User: The target is an ACT domain protein from an uncultured archaeon.

Target sequence: MKQLTIVTDDRVGLLADISYILGRSRINIDSISAGVAGGKAFINLSINDASRATALLKTNKYEVVESDMLVVKLPDTPGELAAVSKKLTDANISIQSVAVLAKGENVVFDGIKVDKIESARKLLKEYIDFEK

Starting nanobody, numbered sequentially along the chain: QVQLVESGGGLVQPGGSLRLSCAASGFTFRNYPMSWVRQAPGEGFEWVSSIITNGGTFDGDSAKGRFTTSRDDAKNTLYLQMSNLQPEDTGVYYCATIRVYGDDITLDSWGQGTQVTVSS

Predicted starting complex, target first:
Amino acid sequence: MKQLTIVTDDRVGLLADISYILGRSRINIDSISAGVAGGKAFINLSINDASRATALLKTNKYEVVESDMLVVKLPDTPGELAAVSKKLTDANISIQSVAVLAKGENVVFDGIKVDKIESARKLLKEYIDFEK
Amino acid sequence: QVQLVESGGGLVQPGGSLRLSCAASGFTFRNYPMSWVRQAPGEGFEWVSSIITNGGTFDGDSAKGRFTTSRDDAKNTLYLQMSNLQPEDTGVYYCATIRVYGDDITLDSWGQGTQVTVSS
């Protein structure tokens, strides 16, 4: 099961549109989580055909996060990113880059490029549920 | 309660045009994708077109090049502009709300339909 992250300007109807676009092509969405910060929406999809979904979303002018980048939701407090970095390092996962994607009230969405994306996703599962 | 009321059907000659309307109430129309479907006499339902909340449209084979789907969110109204109508376009036209679950798309609420008849 693969994951995609969509980053777009926040608006009402986003999830309905994305669900329809993917459903028309019979791409099954196993789970969705969405978060908002700084006027941007971050949408994680767990899906069975990431290649077709990525192509279809890009054709419909959505921005899909690079496949080696994990988007995490963190409290906007000192030490939170360092704790995530330590978890990755302790699991022998190399961090290639970190970027702040958006900041909201007491929350930050960070993009973390890693060498072992699936391992990182499993390790940081609690940080990629944007609704918690 | 969701209510959808189609209008604008009628009798036209081959090659003619009609504009169908669908007045929506009982839900926040601008947040939902919508569809047009039709049923010819003695036939099953045929998907005509859909429109998503950002205005993007998806057309069935019968609609491509001849029908234009639009929405006016300020008026809670869905439109189908039909041109170059042919006898094969005769039927009852319905607007419907869309529900998606995984890869399964269903039409959730339907209007009563409006009759379109194309004949000499």

Every structure and binding effect discussed here is a computational prediction, not a measurement.

What does I105→L do in the nanobody's CDR3?

Reply: It is computed to be unfavorable. I105 lies against the target's Y20, G23 and R24, whereas the leucine mutant has no reliable docked position. Isoleucine's branching near the backbone may suit this helical surface better. The starting sequence remains the working design.

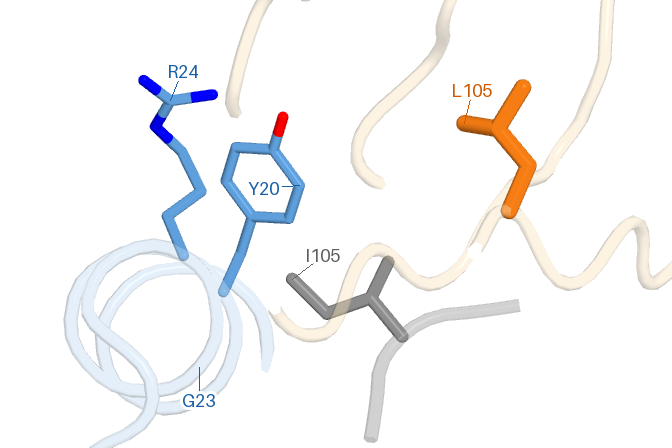
I105→L is overlaid on the earlier pose, with the old side chain gray, the new one orange and target residues Y20, G23 and R24 blue. Each close-up shows one of several predicted models, with close polar atoms joined by dashes; the discussion ignores those that don't recur across predictions.

User: What about I52→F in CDR2?

Reply: That is computed to be strongly unfavorable, so I52 stays. Isoleucine nestles against the target's D17, Y20 and I21, but with phenylalanine the binder's placement becomes uncertain. A rigid ring is probably too bulky here.

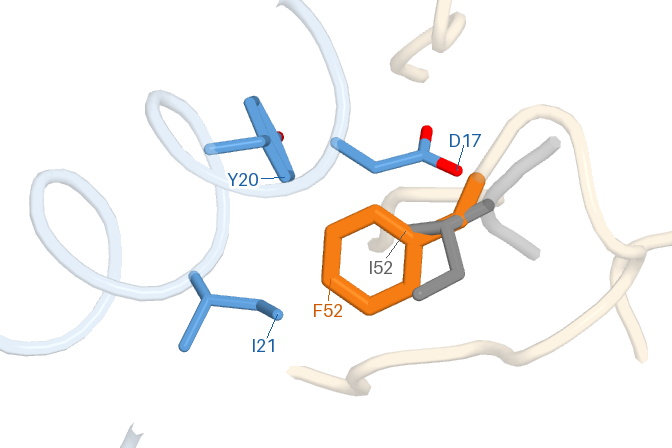
I52→F is shown with target residues D17, Y20 and I21.

User: And I52→L?

Reply: This mutation is computed to be favorable and enters the working design. Leucine touches the same target residues, D17, Y20 and I21, so the contacts alone don't explain the gain. Its different branching may fit them more comfortably.

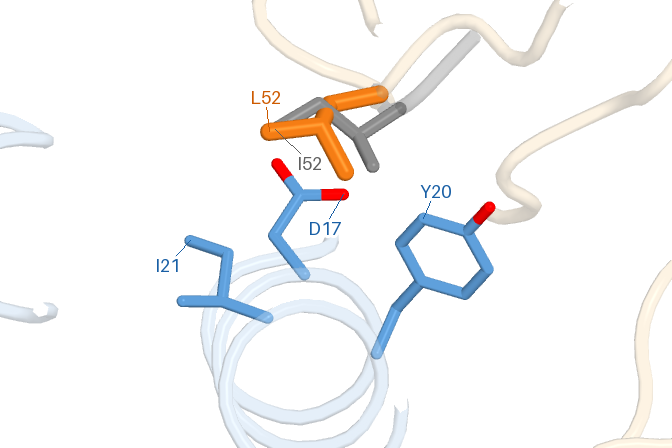
I52→L appears beside the target's D17, Y20 and I21.

User: How does L52→R fare?

Reply: It is computed to be very unfavorable, and leucine is kept. The packing against the target's D17, Y20 and I21 gives way to an uncertain pose. Although D17 is acidic, a long, charged side chain seems ill suited to its nonpolar neighbors.

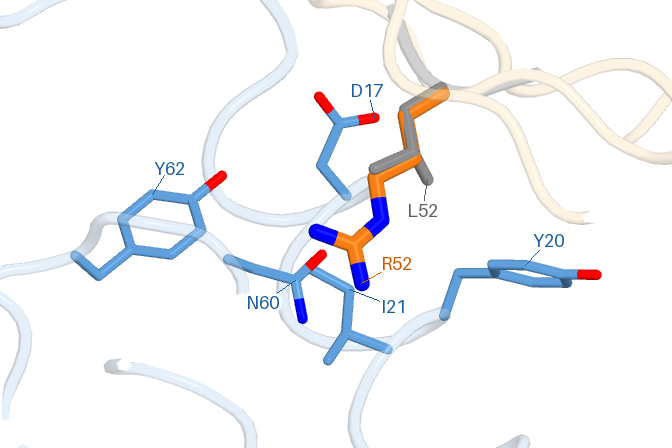
L52→R is overlaid on the earlier pose, near target residues D17, Y20, I21, N60 and Y62.

User: What happens with N54→G, also in CDR2?

Reply: The effect is computed to be neutral, so N54 stays. Glycine gives up asparagine's contact with the target's R11 but keeps the backbone hydrogen bond to D17. This suggests that the asparagine side chain contributes little.

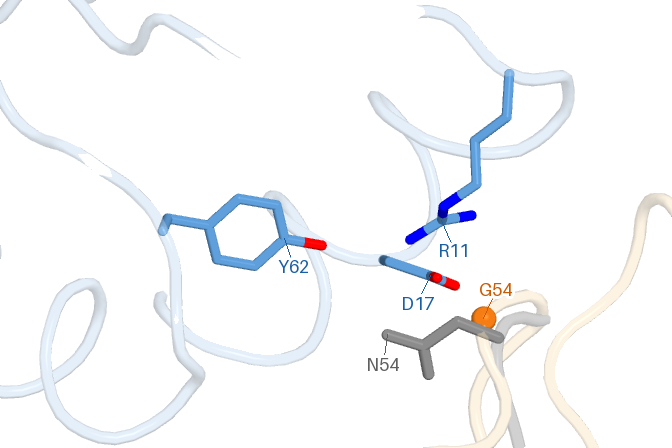
N54→G is drawn with the target's R11, D17 and Y62.

User: What about G102→L in CDR3?

Reply: It is computed to be favorable, and the working design takes it up. Glycine only grazes the target's G23, I27, N28 and I29. Leucine rests against I29, S31 and I32, and its backbone hydrogen-bonds to S19.

Nearby, the binder's V100 reaches target A16, while the binder's D103 gains packing and a hydrogen bond with target I29, the bond going to its backbone. Leucine plausibly covers an unused nonpolar patch and steadies the loop.

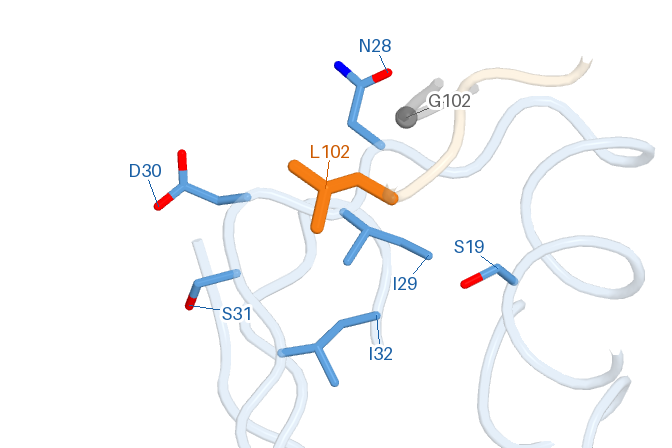
G102→L is shown with target residues S19 and N28 through I32.

User: Suppose V100→K and L102→V are made together?

Reply: The pair is computed to be strongly unfavorable and is dropped. V100 had touched the target's A16, S19 and Y20, and L102 had engaged S19, I29, S31 and I32. Neither replacement holds a consistent contact.

The binder's D103 also loses target I29, and its I105 loses R24, although its P33 and W47 pick up Y20 and R24, respectively. Lysine's charge or valine's shorter reach could each unsettle CDR3, and their effects can't be separated.

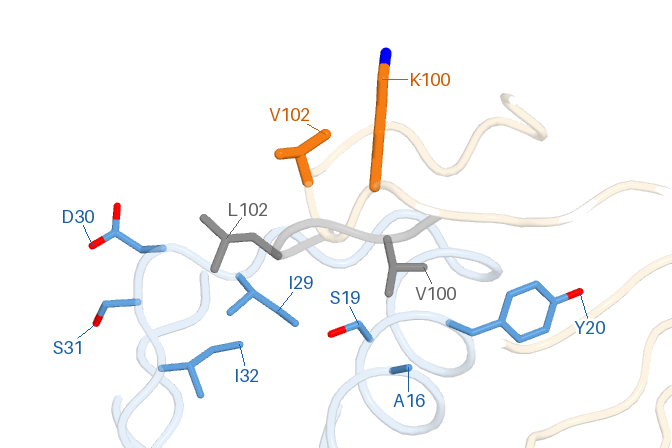
V100→K and L102→V appear with the target's A16, S19, Y20 and I29 through I32.

User: How about P33→I in CDR1 with N54→S?

Reply: Together they are computed to be favorable, and both join the working design. Proline touches the target's A16, whereas isoleucine reaches Y20 as well. Serine gives up target R11 but preserves the backbone bond to D17, and the binder's V100 loses A16. Extra nonpolar cover for Y20 is a plausible reason for the gain, though neither mutation is tested alone.

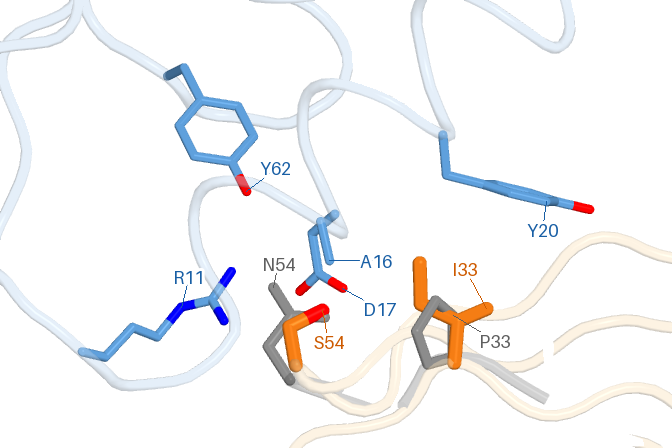
P33→I and N54→S are shown with target residues R11, A16, D17, Y20 and Y62.

User: What do F58→Y in CDR2 and D103→K do together?

Reply: This mutant is computed to be unfavorable, leaving the working design unchanged. Tyrosine keeps phenylalanine's contacts with the target's Y20 and R24, loses I21 and hydrogen-bonds to N60. Lysine merely brushes target N28, giving up aspartate's packing there and its hold on I29. The binder's L102 also loses S19, I29 and S31. A loosened CDR3 may be the cost, but this pair alone can't assign the blame.

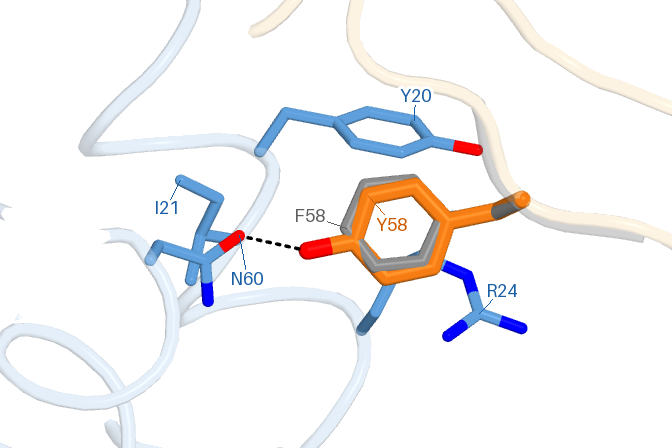
F58→Y is drawn beside the target's Y20, I21, R24 and N60.

User: And N31→S in CDR1?

Reply: It is computed to make little difference, so N31 remains. Asparagine leans on the target's V12, while the shorter serine just skims V12 and G13. That contact appears to matter little.

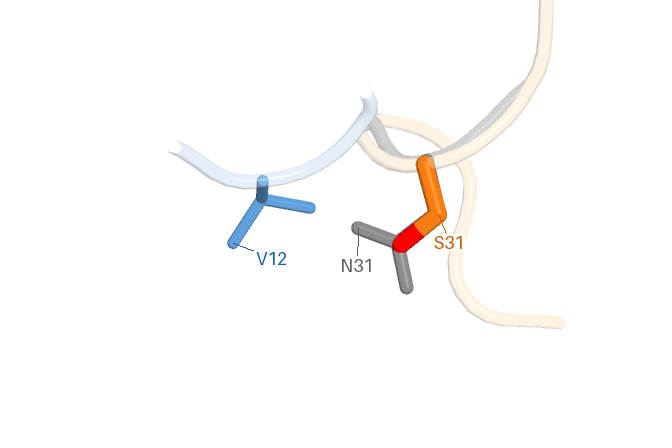
N31→S is shown next to target residue V12.

User: What about I33→L?

Reply: The swap is computed to be about neutral, and I33 is retained. Both side chains sit against the target's A16 and Y20, so this spot seems to accept either branching pattern.

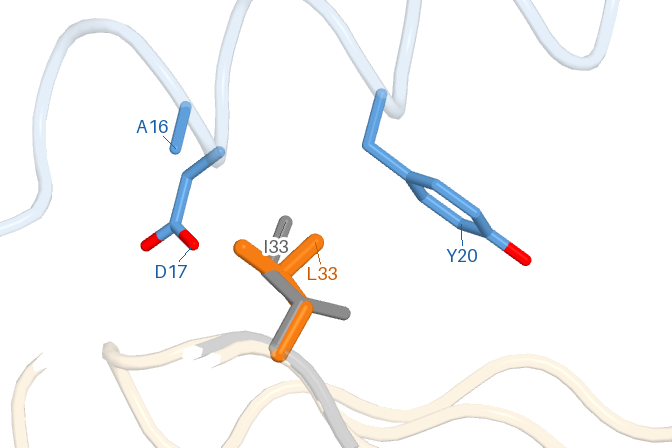
I33→L appears with the target's A16, D17 and Y20.

User: What happens when S50→R in CDR2 is combined with I98→D in CDR3?

Reply: The combination is computed to be highly unfavorable, and neither is kept. Arginine, like serine, packs against and hydrogen-bonds to the target's Y20, but aspartate loses isoleucine's contact with that residue. The binder's F58 also loses target I21, and its L102 loses S19 and S31. Removing nonpolar cover from Y20 could be costly, as could crowding by arginine, and neither is isolated.

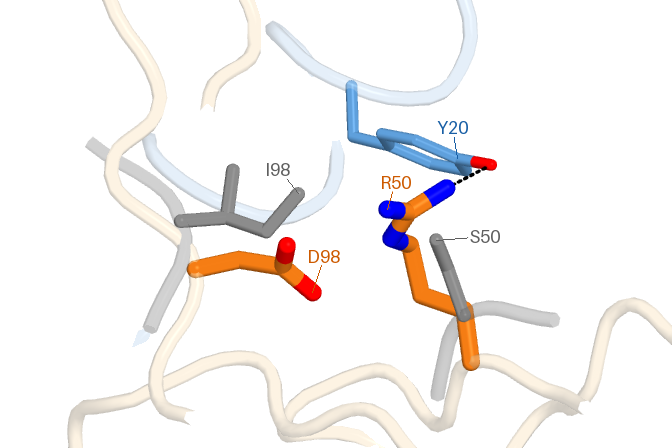
S50→R and I98→D are shown around the target's Y20.

User: What does F58→Y do by itself?

Reply: Alone it is computed to be neutral, so F58 stays. The ring still meets the target's Y20 and R24 but loses I21, and this time no bond to N60 appears. The binder's V100 regains target A16. The result points to D103→K, alone or in combination, as the likelier problem in the earlier pair.

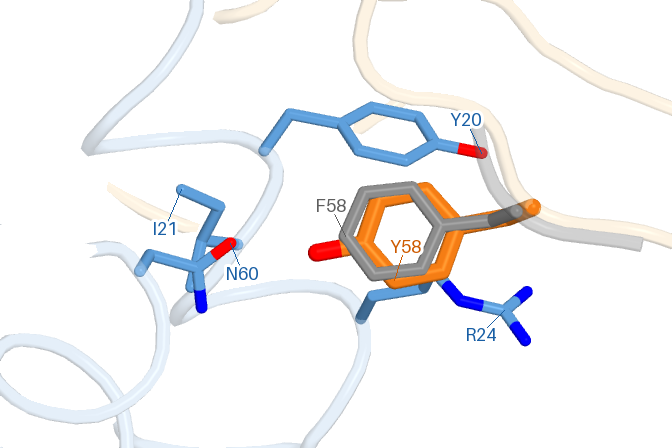
F58→Y is shown with target residues Y20, I21, R24 and N60.

User: How do L52→T and L102→G fare together?

Reply: They are computed to be unfavorable, and both leucines stay. Threonine keeps the target's D17 but loses Y20 and I21. Glycine only grazes S19, giving up the bond to it and the packing on I29, S31 and I32.

The binder's T53 loses its bond to the backbone of target G13, and its D103 loses N28 and the bond to I29. Both mutations remove nonpolar bulk, which probably explains the decline, though their shares are unknown.

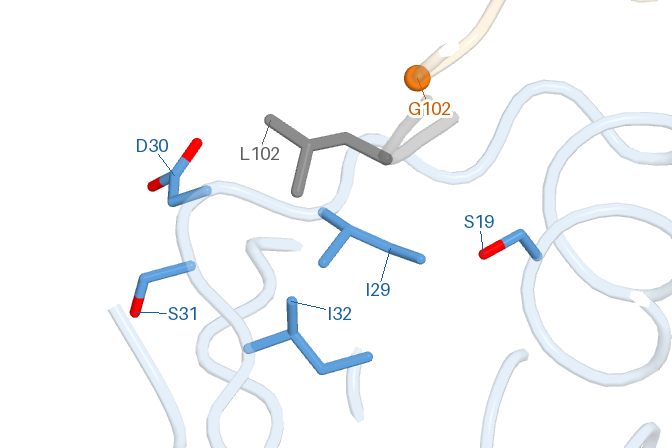
L102→G is drawn with the target's S19 and I29 through I32.

User: What about D103→H?

Reply: This one is computed to be roughly neutral, and D103 is kept. Histidine reproduces aspartate's packing on the target's N28 and I29 and its hydrogen bond to the I29 backbone, although the binder's L102 loses S31. Hydrogen bonding seems to matter more here than negative charge.

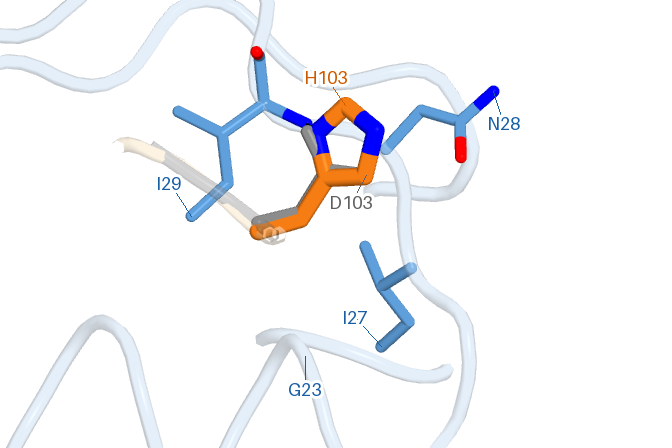
D103→H appears beside target residues G23, I27, N28 and I29.

User: And L52→N?

Reply: It is computed to be strongly unfavorable and is set aside. Leucine's fit against the target's D17, Y20 and I21 is replaced by an unreliable pose. Asparagine is close to leucine in size, so its polarity is the likely difficulty.

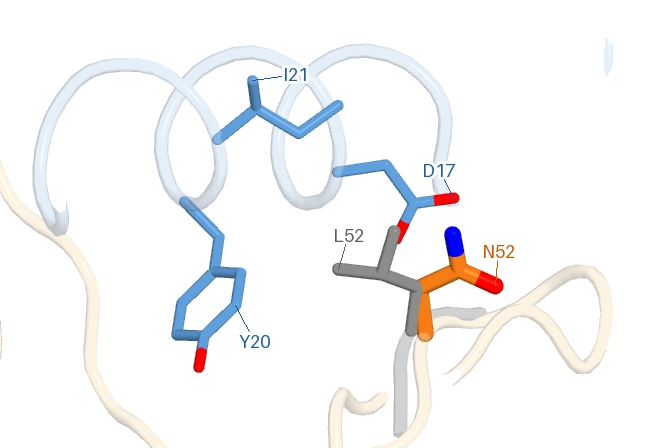
L52→N is shown with the target's D17, Y20 and I21.

User: What about L52→K with S54→D?

Reply: That mutant is computed to be very unfavorable, so the working design stands. Lysine still contacts the target's D17, Y20 and I21. Aspartate keeps the backbone bond to D17 and forms a salt bridge with R11, but it also brings its negative charge close to D17.

In CDR3, L102 and D103 lose their hydrogen bonds to target S19 and I29. Charge repulsion, or a lysine in nonpolar surroundings, may outweigh the salt bridge, but the pair doesn't show which.

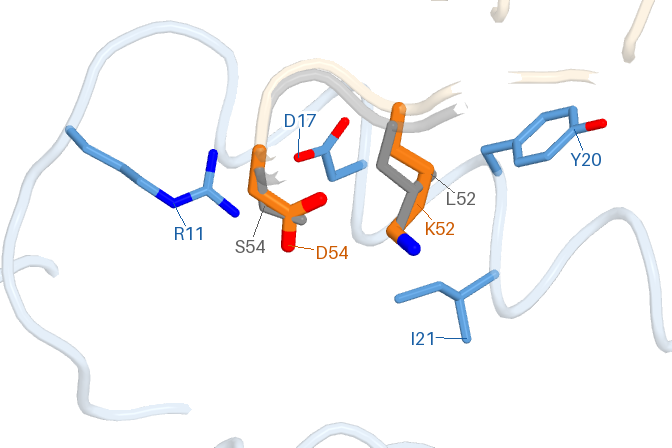
L52→K and S54→D are drawn with target residues R11, D17, Y20 and I21.

User: Which design comes out best overall?

Reply: The working design with P33→I, I52→L, N54→S and G102→L. Relative to the start it is computed to be far more favorable, and its interface is predicted with confidence.

Final sequence: QVQLVESGGGLVQPGGSLRLSCAASGFTFRNYIMSWVRQAPGEGFEWVSSILTSGGTFDGDSAKGRFTTSRDDAKNTLYLQMSNLQPEDTGVYYCATIRVYLDDITLDSWGQGTQVTVSS

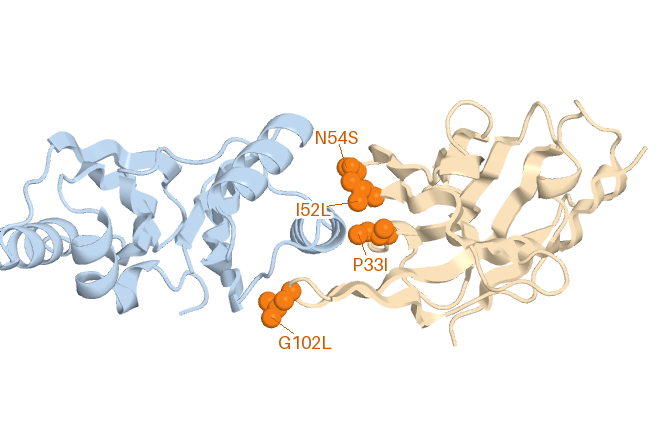
The final complex has the target in pale blue, the binder in pale orange and the side chains that differ from the start as orange spheres.

User: What does this target want from a binder?

Reply: The predictions favor mostly nonpolar cover around the target's helical Y20, supplied by the binder's I33, L52, F58, I98, V100 and I105, with a hydrogen bond from S50. Leucine does best among the residues tried at 52, and isoleucine beats leucine at 105. Position 33 accepts either, and 58 takes phenylalanine or tyrosine.

They also favor leucine at binder position 102, reaching the target's I29, S31 and I32, beside an aspartate or histidine at 103 that bonds to the I29 backbone. In CDR2, T53 hydrogen-bonds to the target's R11, G13 and D17, while a small, uncharged residue at 54 suffices for the backbone bond to D17. Position 31 appears tolerant.

The predictions argue against phenylalanine or polar and charged side chains at 52, and against shrinking 102. New charges at 50, 54, 98 or 100, and lysine at 103, also merit caution, although that evidence comes only from paired mutations.